The target is a HicA family toxin from a type II toxin-antitoxin system of Haloferacales. Its site combines helices bearing aromatic side chains with neighbouring strands and loops.

Target sequence: MSGPPRDFSGREIVSVLSSFGYRKDRQRGSHAIMKYTNPDTNEVRTVTVPLHDRVKIGTLQSIAEQCGADDFDAWCRWIDEHR

The starting binder is an antibody Fv: VH: QVQLPESGPRLVKPSETLSLTCSVSGESISRGNALWTWIRQHPGKGLEWIGNIAYTGFPIYSPSLKTRLTISIDTSKNQFYLRLNSATAADTAVYYCARLVFGKIKGVFVPTGMDVWGQGTTVTVSS VL: DIVMTQSPLSLPVTPGEPASISCRSSQSLVNAIGGNNLDWYLQKPGQSPQLLIYLASNRASGVPDRFSGSGSGTYFTLKISRVEAEDVGVYYCMQSLKLPLTFGQGTKVEIK

A model of the two together, with the target as the first chain:
């Protein structure tokens, strides 16, 4: 097995982000607005997560980019490790 | 200098609730790159992770204790808490709070160790 | 659960000589970005644990450079290049890759 799984729900993604200090700022319909405040700079990173049971791969790539991920496969492994 | 003193009753009767407080001084508990952690050490034994909590109030628990365990946080008091219900003699231990730091590397979060520990408080569960 | 196994469990040392402690994990500790989620802690007599090494090989702030960590995957080593009297205590490895976080059983280092 060489590639990470990519079958994540929006709730799994929200759970992983929450466990590392993202806060759920609000929900807009089927989307959770997640925010992380950098403790050194006070800059806020915002990540929007659709709360679908299975998030499509293009949307997963967008979520990873919003998280600042340089490597989509590593981001997926990280989600899988903590879901 | 960051300090994490533990406090609470040192003697707990069986079936009662073990309750401890960790008071964080020298920094804000609202630090976004820390998980506020409880560890215990049974008499003459090694270290056991109990759980942790992010400043947002999101807890993670050891599976072996999860059904009896609550970890909570009050950022306005700069404190986090441990409650362990239905205590037994097996819960007798030294309890530590610790700060587990994580870094953001290539867009993911990676733990970088428990770099600050409290002094520990001994809790005895006995009739 | 990931089981952490330390060797030796007791390590008598002579000051000025090197010491080595190993830690094996029941599963690989390689994280999503290729690092190893393995820490080393020292608990000196009567004290709380203190962090020595994180991510297998990085010394924590204030830790003397006589301490070094190495290894990857399932096998890790802590080395003390020249043991000093203040280095006595119980050394623990810990994995932070998967929940629950788990410690080795400890290695007691003492002056012989």
């Amino acid at each position: 097995m060489s590639g990470p799984p990519r079958d994540f729900s929006g709730r799994e993604i929200v759970s992983v982000l929450s466990s590392f200090g993202y806060r759920k700022d609000r929900q807009r319909g089927s989307h959770a607005i997640m925010k992380y405040t950098n403790p050194d700079t006070n800059e806020v990173r915002t990540v929007t997560v659709p709360l679908h049971d299975r998030v499509k791969i293009g949307t997963l790539q967008s979520i990873a980019e919003q998280c600042g991920a340089d490597d989509f496969d590593a981001w997926c492994r990280w989600i899988d490790e903590h879901r | 200098q960051v300090q994490l003193p533990e406090s609470g009753p040192r003697l707990v009767k069986p079936s009662e609730t073990l309750s401890l407080t960790c008071s964080v001084s020298g920094e804000s508990i609202s630090r976004g790159n820390a998980l506020w952690t409880w560890i215990r050490q049974h008499p003459g034994k090694g270290l056991e992770w109990i759980g942790n909590i992010a400043y947002t109030g999101f807890p993670i628990y050891s599976p072996s204790l999860k059904t009896r365990l609550t970890i909570s946080i009050d950022t306005s008091k700069n404190q986090f808490y441990l409650r362990l219900n239905s205590a037994t003699a097996a819960d007798t231990a030294v309890y530590y709070c610790a700060r587990l730091v994580f870094g953001k590397i290539k867009g993911v979060f990676v733990p970088t160790g428990m770099d600050v520990w409290g002094q520990g408080t001994t809790v005895t569960v006995s009739s | 659960d990931i089981v952490m196994t330390q060797s030796p469990l007791s390590l008598p040392v002579t000051p000025g000589e090197p010491a080595s402690i190993s830690c094996r994990s029941s599963q690989s500790l390689v994280n999503a970005i290729g690092g190893n989620n393995l820490d080393w802690y020292l608990q000196k007599p009567g004290q709380s644990p203190q962090l020595l090494i994180y991510l297998a090989s990085n010394r924590a702030s204030g830790v003397p450079d006589r301490f070094s960590g190495s290894g990857s995957g399932t096998y890790f080593t802590l080395k003390i290049s020249r043991v000093e009297a203040e280095d006595v205590g119980v050394y623990y490895c810990m994995q932070s890759l998967k929940l629950p976080l788990t410690f080795g059983q400890g290695t007691k280092v003492e002056i012989k």

Numbering runs sequentially along each chain, not by an antibody scheme. All structures and effects on binding are a prediction model's presumably reasonable guesses, and none is measured. Each variant is built on and compared with the template, the best design so far.

## Variant 1

Problem: Heavy-chain F102 touches target F20, while F109 nestles among target F20, Y22, Y36 and W78. What does F102E/F109Y do?

Solution: Predicted affinity falls sharply, and the complex cannot be placed reliably. A charge beside target F20 may be costly, but the changes cannot be separated.

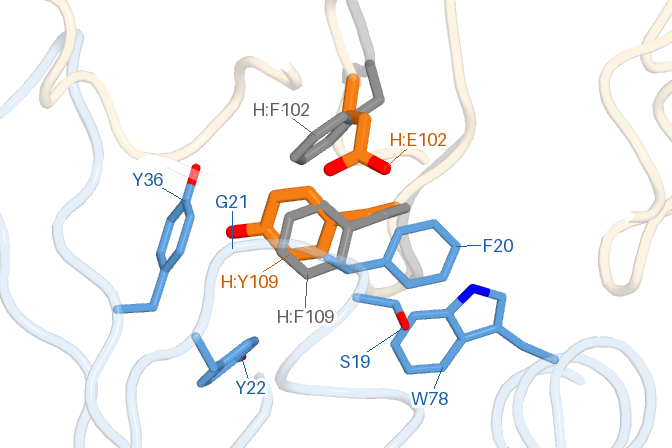
Heavy-chain F102E/F109Y near target F20, Y22, Y36 and W78, with old side chains gray, new ones orange and target residues blue. Only one of the repeated predictions is pictured each time, with dashes for its possible hydrogen bonds; the description keeps to bonds found in a majority of the models.

## Variant 2

Problem: Heavy-chain V108 rests against target W75 and W78. How does V108I fare?

Solution: It ranks higher and becomes the template. Isoleucine keeps both tryptophan contacts and reaches target A74, so its extra carbon probably fills hydrophobic space along the helix.

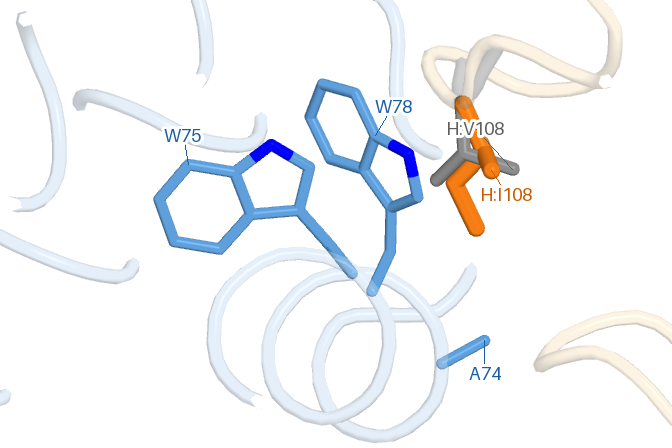
Heavy-chain V108I with target A74, W75 and W78.

## Variant 3

Problem: Heavy-chain T56 meets target R23, and F109 occupies the target's aromatic cluster. What follows from T56S/F109W?

Solution: Predicted binding is greatly reduced. Serine still meets R23, but tryptophan loses target Y22, and heavy-chain G32 and N33 lose their contacts. The larger ring may fit poorly, though it is not tested alone.

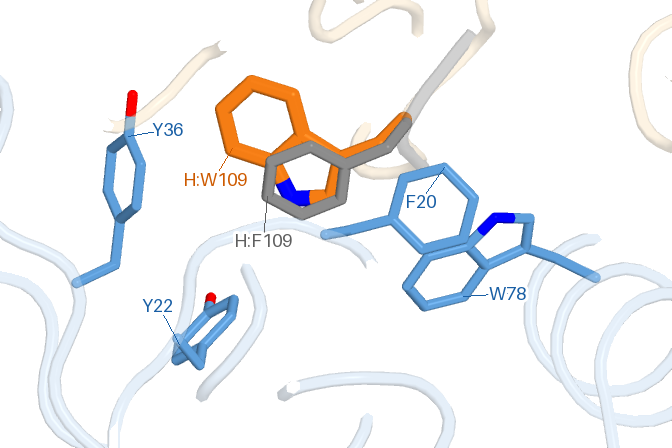
Heavy-chain F109W with target F20, Y22, Y36 and W78.

## Variant 4

Problem: Heavy-chain G107, in CDR-H3, only grazes target C67 to A69, W75 and W78. What happens with G107E?

Solution: The variant ranks far lower. Glutamate contacts target G68 and A69, while heavy-chain G32 loses its backbone hydrogen bond to target Y36. A side chain here may shift the binder.

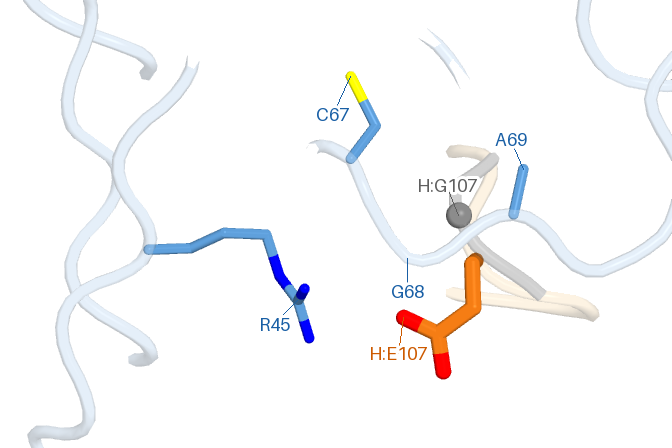
Heavy-chain G107E with target R45, C67, G68 and A69.

## Variant 5

Problem: Heavy-chain L35 brushes target S19, and I108 lies against target A74, W75 and W78. What is the effect of L35Y/I108E?

Solution: The pair is predicted to be severely damaging, and no dependable pose emerges. Burying glutamate against tryptophans is a plausible cause, though the bulkier tyrosine may contribute.

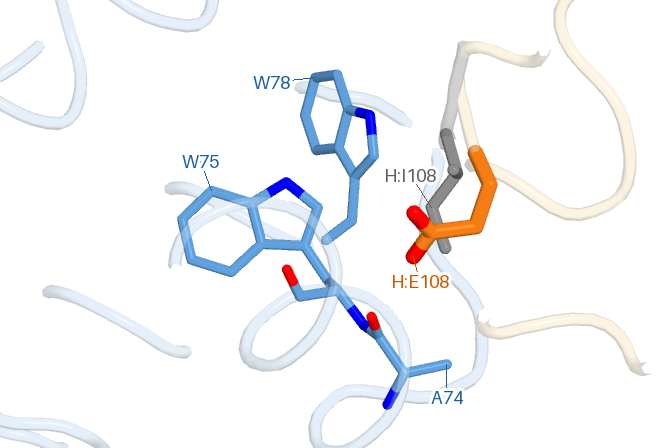
Heavy-chain I108E, overlaid on the template's pose, with target A74, W75 and W78.

## Variant 6

Problem: Heavy-chain F58, in CDR-H2, covers target S15, S18 and S19. How does F58H compare?

Solution: Predicted affinity falls. Histidine hydrogen-bonds to S19 but no longer reaches S15. Broad coverage of this helix seems to matter more than a polar partner for its serines.

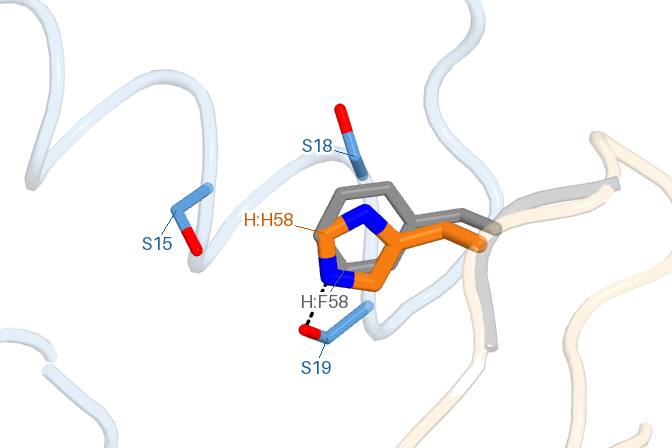
Heavy-chain F58H with target S15, S18 and S19.

## Variant 7

Problem: Heavy-chain F58 lies on those target serines, and F109 in the aromatic cluster. What does F58S/F109Q bring?

Solution: It ranks far lower. Serine scarcely reaches target S18. Glutamine hydrogen-bonds to the backbone of target F20 and keeps W78, but loses Y22 and Y36. Together, the changes probably remove too much nonpolar surface.

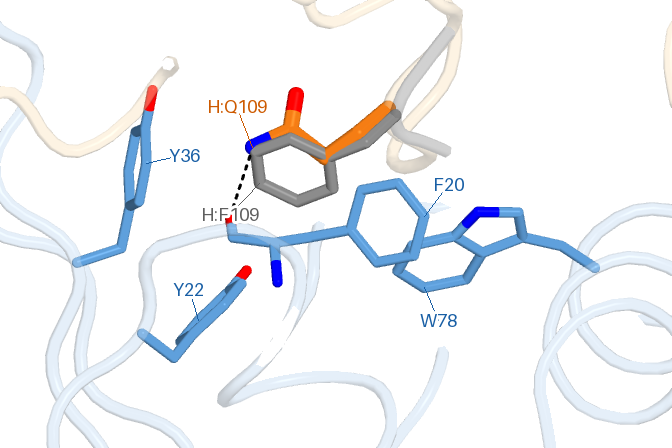
Heavy-chain F109Q with target F20, Y22, Y36 and W78.

## Variant 8

Problem: Heavy-chain K106 touches target D70, while light-chain K98 has no consistent partner. What comes of K106R/K98R?

Solution: Predicted binding is improved, and both changes enter the template. Heavy-chain R106 forms a salt bridge with D70, and light-chain R98 meets target E81. Arginine's reach and broad charged group likely suit these acids, though either change could be responsible.

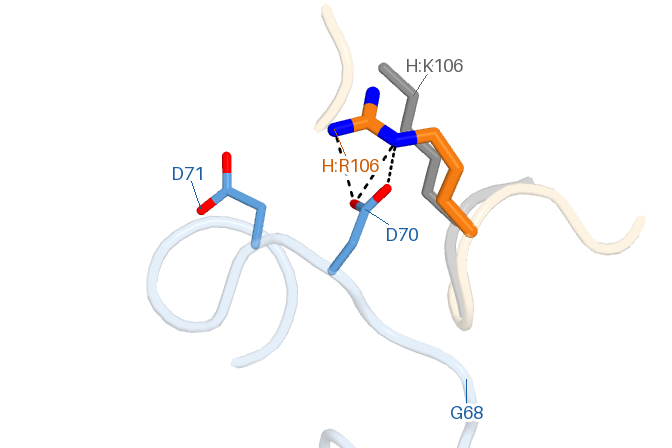
Heavy-chain K106R with target G68, D70 and D71.

## Variant 9

Problem: Heavy-chain G32 hydrogen-bonds through its backbone to target Y36, and I60 touches target S19. Where does G32S/I60F rank?

Solution: Far lower than the template. Serine contacts Y36 and bonds to the backbone of target T37, while phenylalanine stays on S19. Heavy-chain F58 loses target S15 and S18, perhaps crowded by the new ring, although losing glycine's flexibility could also matter.

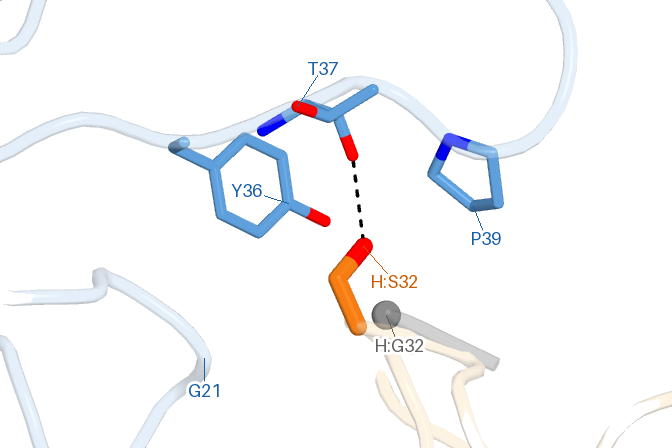
Heavy-chain G32S with target Y36, T37 and P39.

## Variant 10

Problem: Heavy-chain F58 spans the target serines, and R106 pairs with target D70. What does F58T/R106H do?

Solution: Predicted affinity falls steeply. Threonine hydrogen-bonds to target S18 and histidine to D70, but the target S15 contact and the salt bridge disappear. The new bonds apparently cannot replace ring coverage and charge pairing.

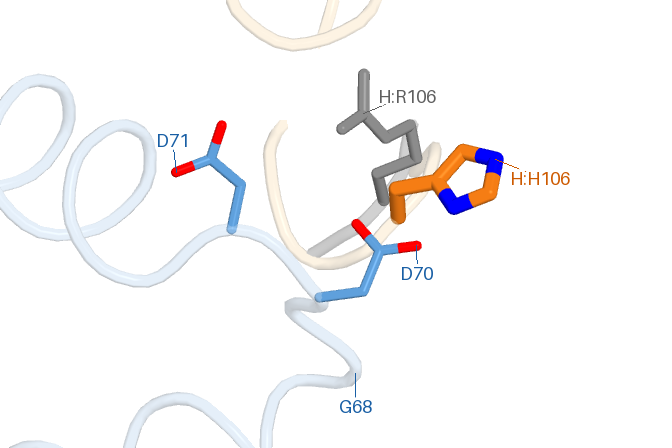
Heavy-chain R106H with target G68, D70 and D71.

## Variant 11

Problem: Heavy-chain N33 leans on target P39, and light-chain L99 skims target E81. How does N33G/L99P fare?

Solution: The pair is predicted to be advantageous and joins the template. Glycine largely releases P39, while proline meets target H82. Heavy-chain R31 gains a salt bridge to target D40, and heavy-chain K104 reaches target Y36 as G32 loses its bond there. Glycine may let CDR-H1 resettle and proline may steady CDR-L3, but neither is tested alone.

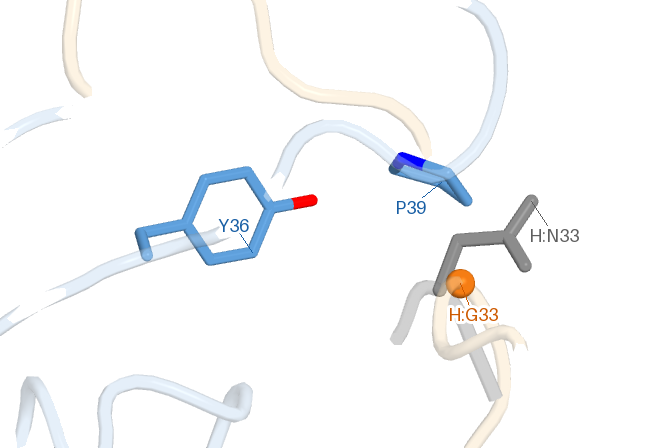
Heavy-chain N33G with target Y36 and P39.

## Variant 12

Problem: Heavy-chain G107 still sits lightly against the target loop around G68. What happens with G107I?

Solution: Predicted binding is strongly reduced. Isoleucine contacts target A69, D70, D71 and A74, but heavy-chain R106 and I108 lose their packing against target D70 and W75, respectively. With G107E, this suggests that the position needs glycine's small size or backbone freedom.

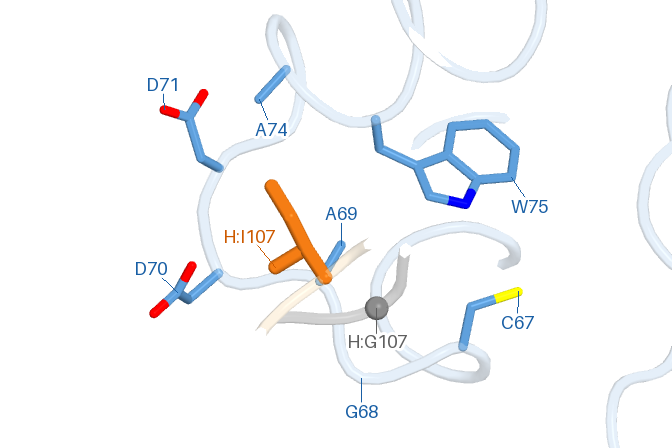
Heavy-chain G107I with target A69, D70, D71 and A74.

## Variant 13

Problem: Heavy-chain R106 now forms salt bridges with target D70 and D71, and F109 fills the aromatic cluster. What follows from R106S/F109Y?

Solution: The variant ranks far lower. Serine makes only a backbone hydrogen bond with D70. Tyrosine leaves target F20, Y22 and W78 and bonds to target N38 and E43. Lost charge pairing and an added hydroxyl may together reposition the loop.

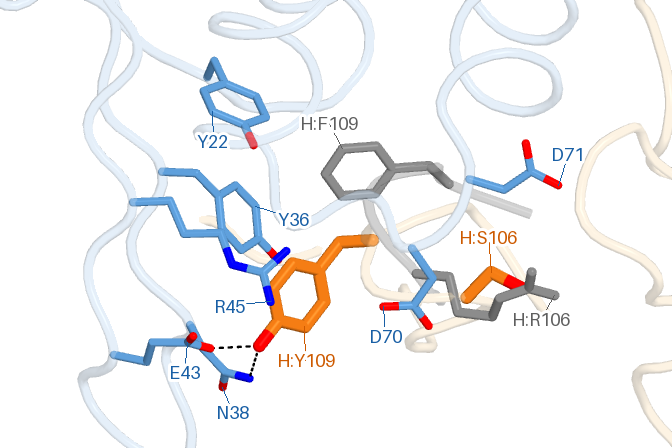
Heavy-chain R106S/F109Y with target Y36, N38, E43, R45 and D70.

## Variant 14

Problem: Starting from the same salt bridges and aromatic contacts, what does heavy-chain R106F/F109Y do?

Solution: It is predicted to be highly damaging. Tyrosine keeps the aromatic contacts this time, while phenylalanine touches target D70 without salt bridges. That points toward the lost charge, although a cost of burying the hydroxyl remains possible.

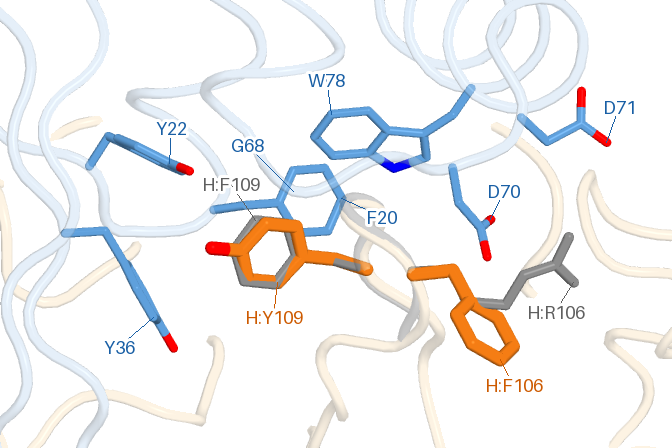
Heavy-chain R106F/F109Y with target F20, Y22, Y36, D70, D71 and W78.

## Variant 15

Problem: Heavy-chain F109 adds a backbone hydrogen bond with target W78 to its ring contacts. How does F109P compare?

Solution: Predicted affinity falls. Proline retains target F20 and W78 but loses Y22, Y36 and the hydrogen bond, probably because it is smaller and constrains the backbone.

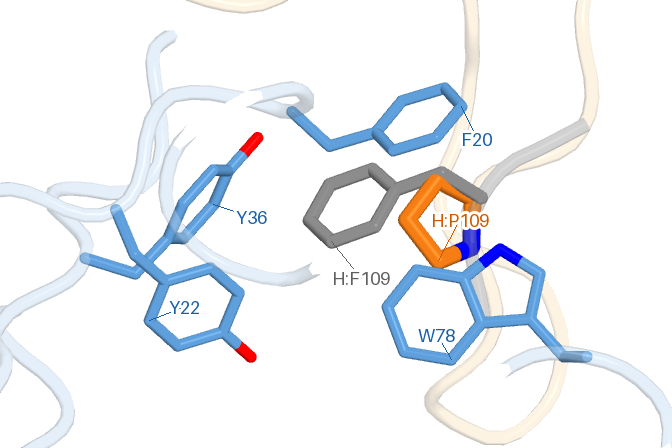
Heavy-chain F109P with target F20, Y22, Y36 and W78.

## What the target wants

The best design is variant 11, carrying heavy-chain N33G/K106R/V108I and light-chain K98R/L99P. It ranks far higher than the start, and its interface is predicted with confidence.

Final sequence: VH: QVQLPESGPRLVKPSETLSLTCSVSGESISRGGALWTWIRQHPGKGLEWIGNIAYTGFPIYSPSLKTRLTISIDTSKNQFYLRLNSATAADTAVYYCARLVFGKIRGIFVPTGMDVWGQGTTVTVSS VL: DIVMTQSPLSLPVTPGEPASISCRSSQSLVNAIGGNNLDWYLQKPGQSPQLLIYLASNRASGVPDRFSGSGSGTYFTLKISRVEAEDVGVYYCMQSLRPPLTFGQGTKVEIK

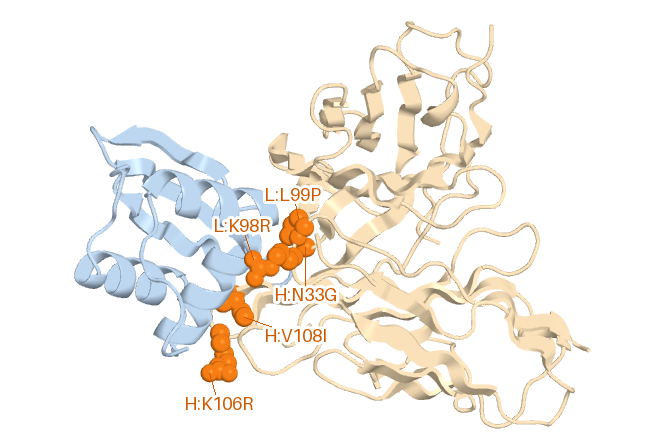
The final complex, with the target pale blue, the binder pale orange and side chains that differ from the start as orange spheres.

The predictions favor an interface centred on heavy-chain CDR-H3: phenylalanine at 109 among target F20, Y22, Y36 and W78, isoleucine at 108 against the target tryptophans, glycine at 107, and arginine at 106 facing target D70 and D71. Heavy-chain F102 adds nonpolar contact with target F20, and heavy-chain F58 covers the serine-bearing helix.

Around this core, the favored design sets heavy-chain R31 by target D40, light-chain R98 by target E81 and light-chain P99 on target H82, with glycine at heavy-chain 33. The support for these, as for heavy-chain R106, comes from paired changes.

The predictions disfavor a large side chain at heavy-chain 107 and the tested replacements for the phenylalanines at 58 and 109. Paired changes also argue against acids facing the target's aromatic residues and against removing the charge at heavy-chain 106. Added hydrogen bonds repeatedly fail to make up for lost packing in these models.